# Nanobody substitutions against a DUF952 protein

The target is a DUF952 domain-containing protein from Alphaproteobacteria.

Target sequence: MKVHCNVVYRVFKKEEFEEFKNKELFSGNTLDKESGFIHLSTKKQIFGTITKYYLEEKDLKVVKFNTSDLKHKLKWEKSRDEDFFPHFYGILRFDWITEIL

Starting nanobody, numbered sequentially along the chain: QVQLQESGGGLVQAGGSLRLSCAASGTGFTILYMGWYRQAPGKERELVASISDDGETDYADSVKGRFTISRDNAKNTVYLQMNSLKPEDTAVYYCAVAVRTREGGIKIYVYWGQGTQVTVSS

All structures and binding effects described here are computed, and none has been measured.

## Mutant 1

The nanobody substitutions p.Ala98Tyr/p.Ile108Trp make binding far less likely, by the model. In the starting design, our first reference, these CDR3 residues lie against target Phe47 and Val62, respectively. The mutant cannot be placed reliably, perhaps because one or both new rings lack room.

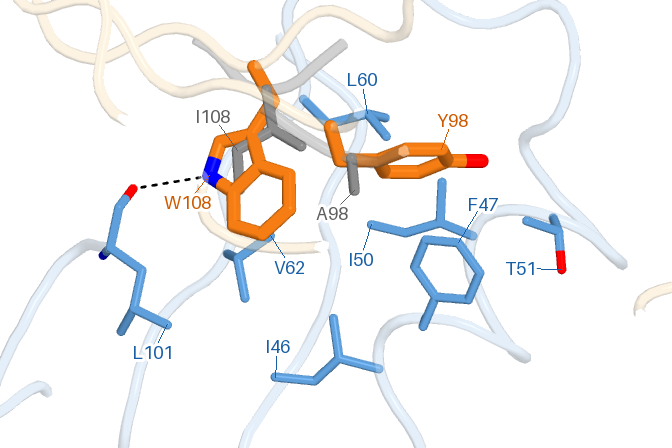
Binder p.Ala98Tyr/p.Ile108Trp near target Phe47 and Val62, with old side chains gray, new ones orange and target residues blue. Dashes in these pictures mark polar contacts in a single prediction; a bond that most other predictions lack is treated as absent in the text.

## Mutant 2

With p.Ala96Gly, predicted affinity is much higher, and this becomes the reference. Removing the CDR3 methyl group leaves only a glancing contact with target Phe47. In the framework, Tyr37 gives up its hydrogen bond to target Thr51 and meets target Leu55, while binder Leu47 reaches target Gly48. The extra room may let the target helix settle differently.

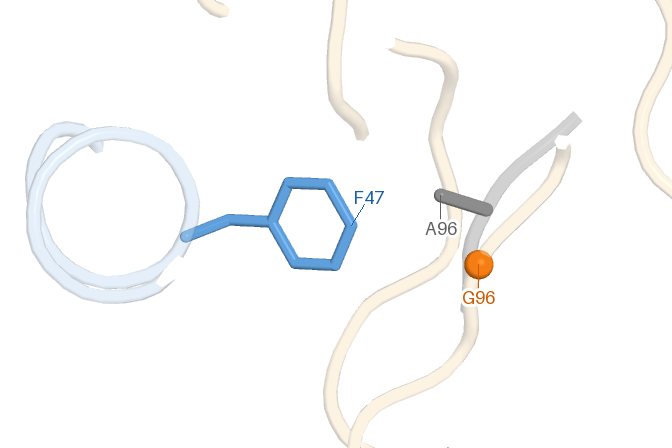
Binder p.Ala96Gly beside target Phe47.

## Mutant 3

The modelled interaction is essentially unchanged by p.Glu56Gln. This CDR2 glutamate only grazes target Lys43 and Lys44, and glutamine rests against the former. The charge seems dispensable, and the reference stays.

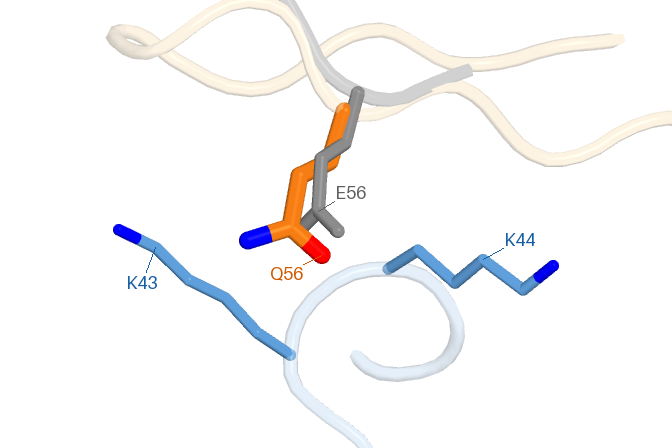
Binder p.Glu56Gln with target Lys43 and Lys44.

## Mutant 4

In CDR3, p.Lys107Glu/p.Tyr111Arg performs about like the reference in silico and is not kept. Glu107 gains a salt bridge to target Lys14 but sits near the like charge of target Asp59, so the effects may cancel. Arg111 brushes target Lys58, where tyrosine had no steady contact.

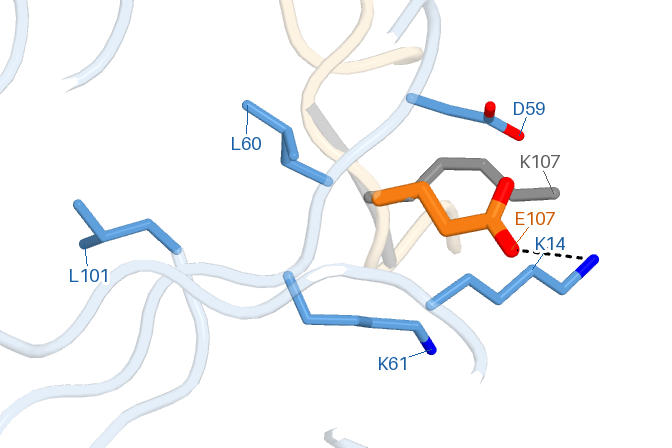
Binder p.Lys107Glu among target Lys14, Asp59 and Lys61.

## Mutant 5

The predicted effect of p.Glu56Leu/p.Ile108Tyr is strongly negative. Leu56 touches target Lys43, much as glutamine did. Tyr108 keeps the main-chain hydrogen bond to target Leu60 but exchanges target Leu101 for Ile50, and binder Val110 loses its backbone pairing with target Lys58. The ring may displace CDR3, though a cost from Leu56 cannot be excluded.

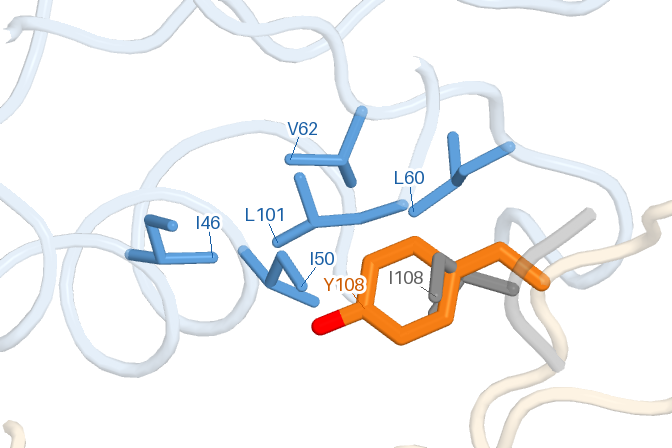
Binder p.Ile108Tyr amid target Ile50, Leu60, Val62 and Leu101.

## Mutant 6

On its own, p.Tyr33Asp underperforms badly in silico. The CDR1 tyrosine covers target Lys43, Ile46 and Phe47 and hydrogen-bonds to that lysine's backbone. Aspartate yields no dependable complex, presumably because a short, charged side chain cannot cover this largely nonpolar patch.

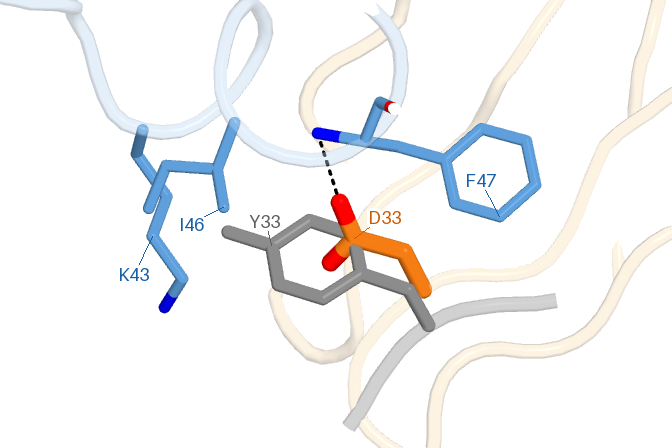
Binder p.Tyr33Asp facing target Lys43, Ile46 and Phe47.

## Mutant 7

By the model, p.Leu32Ile/p.Ser50Phe is far less likely to bind. Leu32 in CDR1 only skims target Leu101, whereas Ser50 in CDR2 sits against target Phe47. The mutant's position is unresolved; crowding by Phe50 is plausible, but the substitutions are not separated.

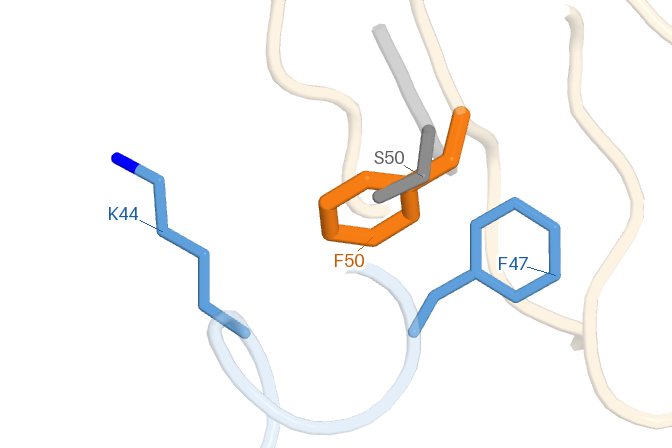
Binder p.Ser50Phe near target Lys44 and Phe47.

## Mutant 8

Predicted affinity is lower for p.Gly105Asn/p.Tyr109Phe, both in CDR3. Asn105 adds a faint contact with target Lys61, and Phe109 retains the tyrosine's contact with target Asp59 while adding the neighbouring Lys58. Farther off, binder Lys64 loses its salt bridge to target Asp83. The local contacts do not explain the decline.

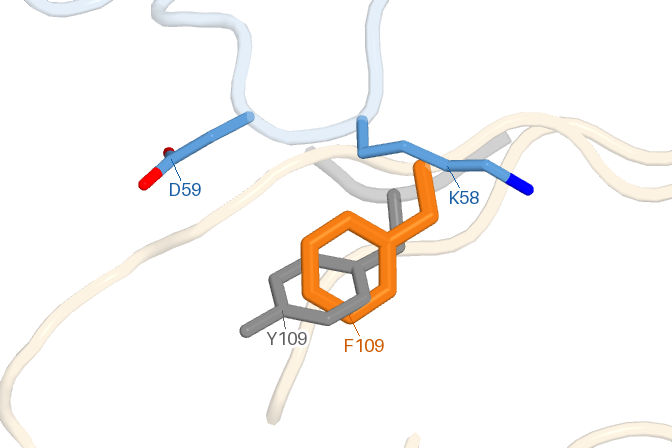
Binder p.Tyr109Phe alongside target Lys58 and Asp59.

## Mutant 9

The pair p.Ser50Ala/p.Ile106Lys outperforms the reference in silico and replaces it. Ala50 still meets target Phe47. Lys106 in CDR3, like the isoleucine, touches target Ile100 and bonds through its backbone to target Lys61. Alanine may suit an aromatic neighbour better than serine does, but the unchanged contacts credit neither substitution.

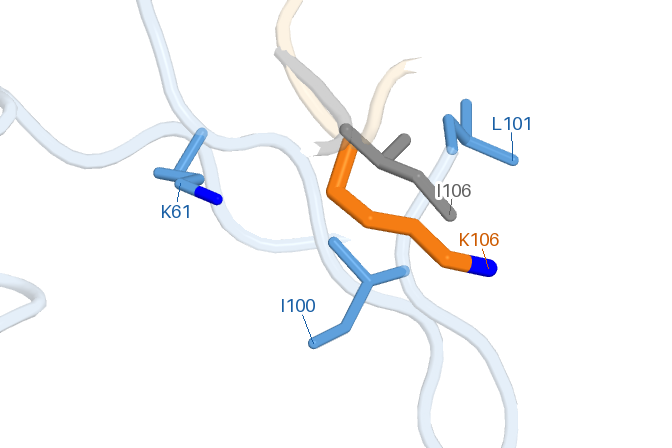
Binder p.Ile106Lys with target Lys61 and Ile100.

## Mutant 10

The predicted effect of p.Lys107Ser is neutral, so lysine stays. Serine removes a positive charge near target Lys14 and hydrogen-bonds to target Lys61. Taken with the earlier glutamate, this suggests a permissive position.

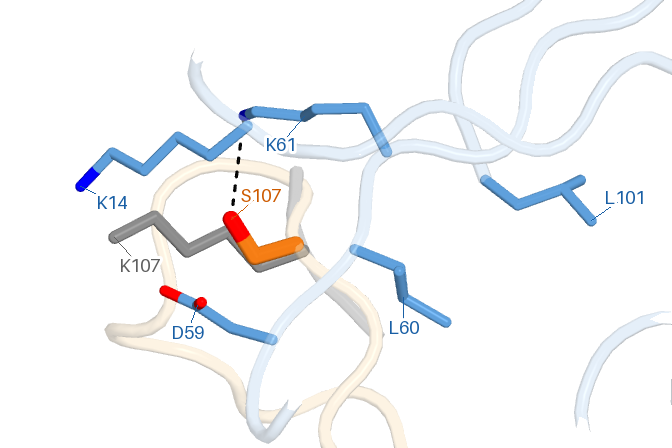
Binder p.Lys107Ser near target Lys14 and Lys61.

## Mutant 11

The modelled interaction gets much weaker with p.Asp54Gly/p.Gly96Arg, and no trustworthy arrangement emerges. Asp54 in CDR2 can no longer supply its salt bridge to target Lys43. Arginine also puts bulk and charge beside target Phe47, where even alanine does worse than glycine. Either could contribute.

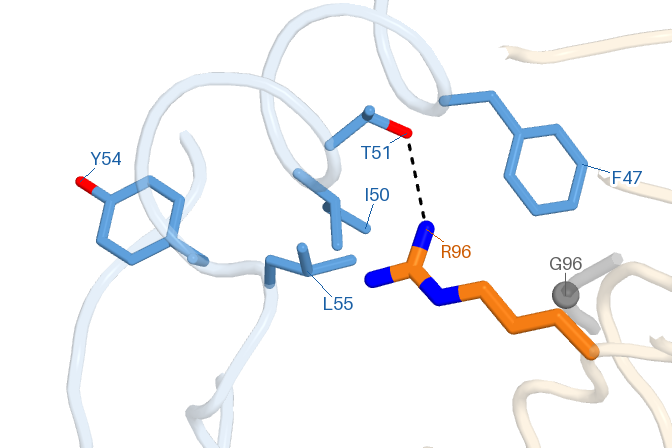
Binder p.Gly96Arg by target Phe47, Thr51 and Leu55.

## Mutant 12

For p.Ala98Leu/p.Tyr109Gly, the model makes binding less likely. Leu98 reaches target Phe47 and Ile50 where alanine made little contact, while Gly109 gives up the ring's contact with target Asp59. The backbone pairing slips: binder Ile108 now bonds to target Asp59, and binder Val110 pairs with target Glu57 instead of Lys58. Added bulk or glycine's flexibility could be responsible.

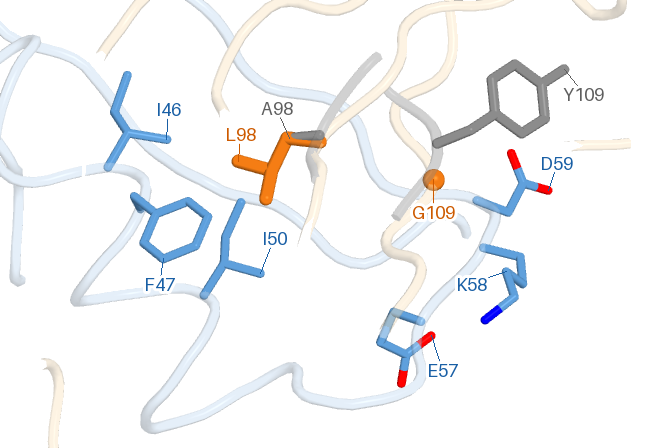
Binder p.Ala98Leu/p.Tyr109Gly with target Phe47, Ile50 and Asp59.

## Mutant 13

Predicted affinity falls sharply with p.Ala50Met/p.Val110Ile. In the reference, Ala50 abuts target Phe47, and Val110 in CDR3 touches target Ile50 and pairs with the backbone of target Lys58. The model cannot dock this mutant convincingly. As with Phe50, I suspect excess bulk at binder position 50, though neither case isolates it.

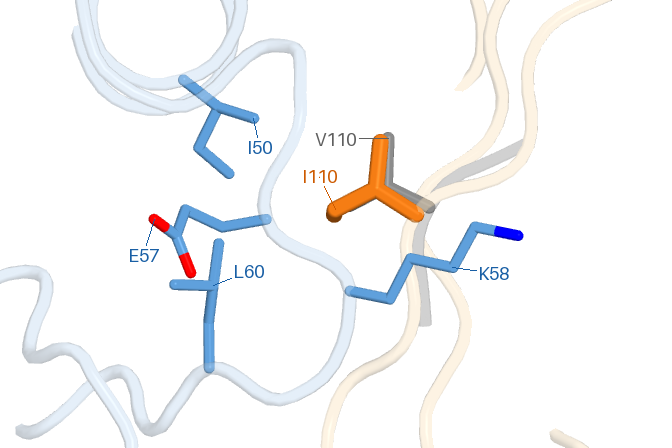
Binder p.Val110Ile near target Ile50, Lys58 and Leu60.

## Mutant 14

With p.Tyr33Trp/p.Tyr109Arg, the modelled interaction gets stronger, giving a new reference. Trp33 preserves the hydrogen bond to the target Lys43 backbone and lies against that residue as well as target Ile46 and Phe47. Arg109 turns a simple contact with target Asp59 into a salt bridge.

Meanwhile, binder Lys107 gains a main-chain bond to target Leu101, and binder Asp53 takes over the target Lys43 salt bridge from Asp54. Broader aromatic coverage and complementary charge are both plausible causes.

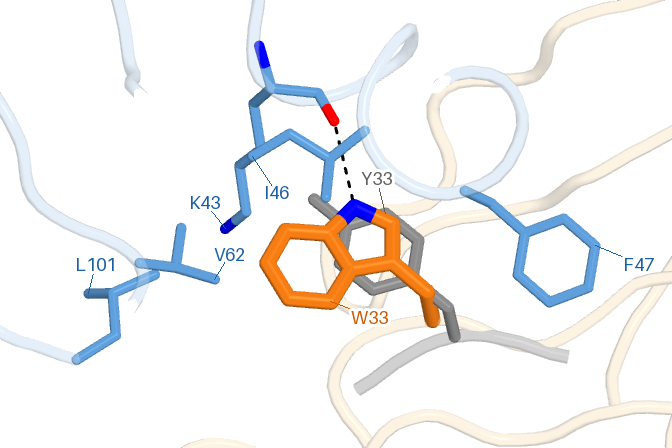
Binder p.Tyr33Trp against target Lys43, Ile46 and Phe47.

## Mutant 15

Predicted affinity holds level with p.Ile108Leu/p.Val110Ile, which is not adopted. Leu108 keeps target Val62 but loses target Leu101, Ile110 adds target Leu60, and both retain their backbone pairing. Similar aliphatic residues seem acceptable here, which points further toward Met50 as the problem in mutant 13.

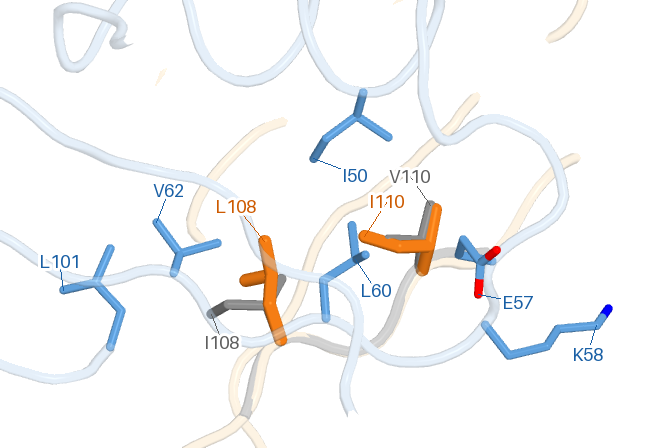
Binder p.Ile108Leu/p.Val110Ile among target Ile50, Leu60, Val62 and Leu101.

## Mutant 16

By the model, p.Lys106Arg is about as likely to bind as the reference, which stands. Arginine keeps the contact with target Ile100 and the main-chain bond to target Lys61, as one might expect of another long, basic residue.

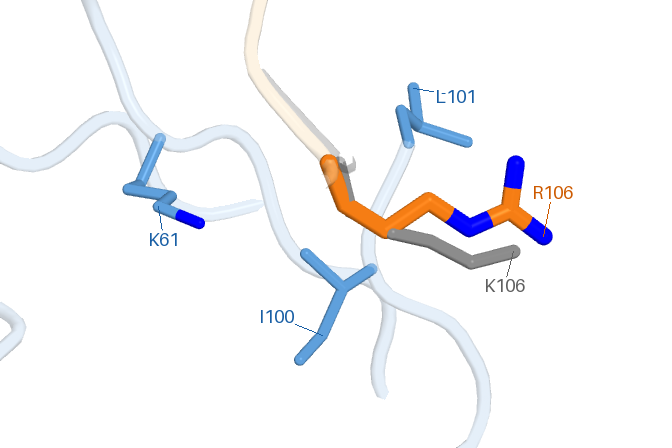
Binder p.Lys106Arg beside target Lys61 and Ile100.

## Mutant 17

In silico, p.Thr57Gln makes no appreciable difference and is set aside. Both side chains at this CDR2 position scarcely reach target Lys44. Binder Asp54 regains its salt bridge to target Lys43, without evident benefit.

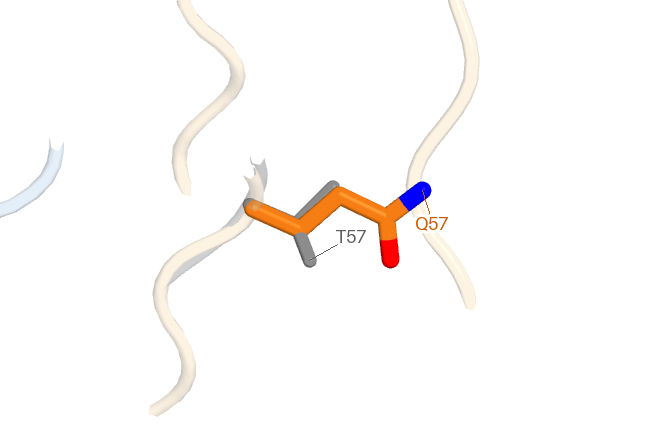
Binder p.Thr57Gln, with no target residue close enough to draw.

## Mutant 18

The combination p.Trp33Tyr/p.Ile108Gln greatly underperforms the reference in silico. Tyr33 keeps target Ile46 and Phe47 but loses both the contact and the hydrogen bond with target Lys43. Gln108 stays paired with target Leu60 but loses target Leu101, as does binder Lys107. Since earlier references accommodate Tyr33, a polar amide beside target Val62 may account for much of the loss, though that remains an inference.

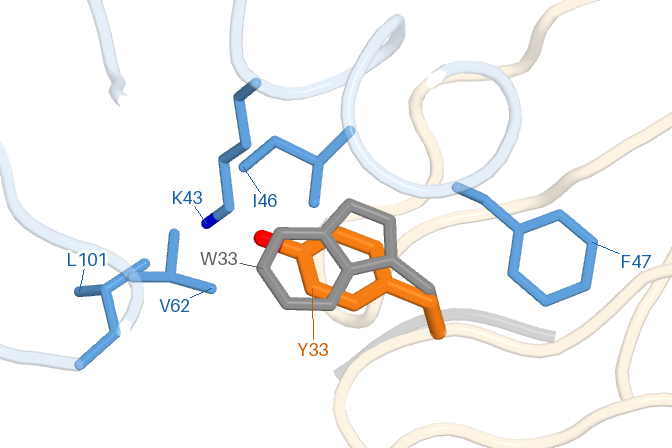
Binder p.Trp33Tyr near target Lys43, Ile46 and Phe47.

## The resulting design

Mutant 14 is the best design overall, carrying p.Tyr33Trp/p.Ser50Ala/p.Ala96Gly/p.Ile106Lys/p.Tyr109Arg. Its interface is confidently modelled, and its predicted affinity is far higher than that of the starting nanobody.

Final sequence: QVQLQESGGGLVQAGGSLRLSCAASGTGFTILWMGWYRQAPGKERELVAAISDDGETDYADSVKGRFTISRDNAKNTVYLQMNSLKPEDTAVYYCGVAVRTREGGKKIRVYWGQGTQVTVSS

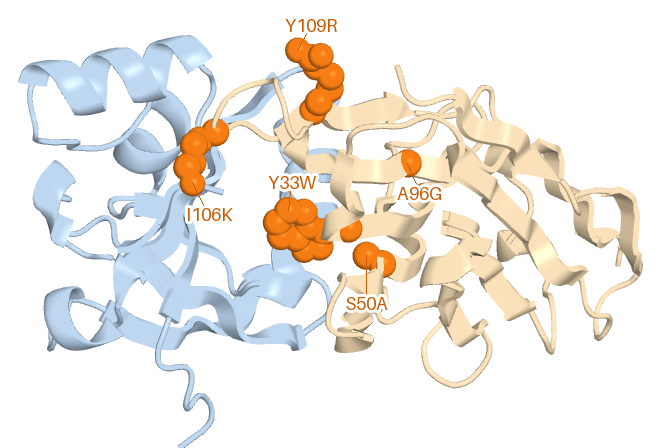
The final complex, with the target pale blue, the binder pale orange and side chains that differ from the start as orange spheres.

## What the predictions favor

The interface centres on the target helix around Phe47. The predictions favor a large aromatic at binder position 33, covering target Lys43, Ile46 and Phe47, with small residues close by: glycine at 96, the only improvement traced to a single substitution, and apparently alanine at 50 and 98. Framework Tyr37, Arg45, Leu47 and Trp112 cover the stretch from target Phe47 to Leu55, although their alternatives are untested.

CDR3 pairs through its backbone with target Lys58, Leu60 and Leu101. Here the model favors medium-sized aliphatic residues at binder positions 108 and 110, facing target Val62 and Ile50. The best design also sets Arg109 against target Asp59 and an acidic CDR2 residue against target Lys43. Binder positions 56, 57 and 107 tolerate the polar alternatives tried, and 106 takes lysine or arginine equally well.

The predictions argue against aspartate at binder position 33. Less firmly, because the evidence comes from paired substitutions, they disfavor bulk at 50, 96 and 98, aromatic or polar residues at 108, and glycine or phenylalanine at 109.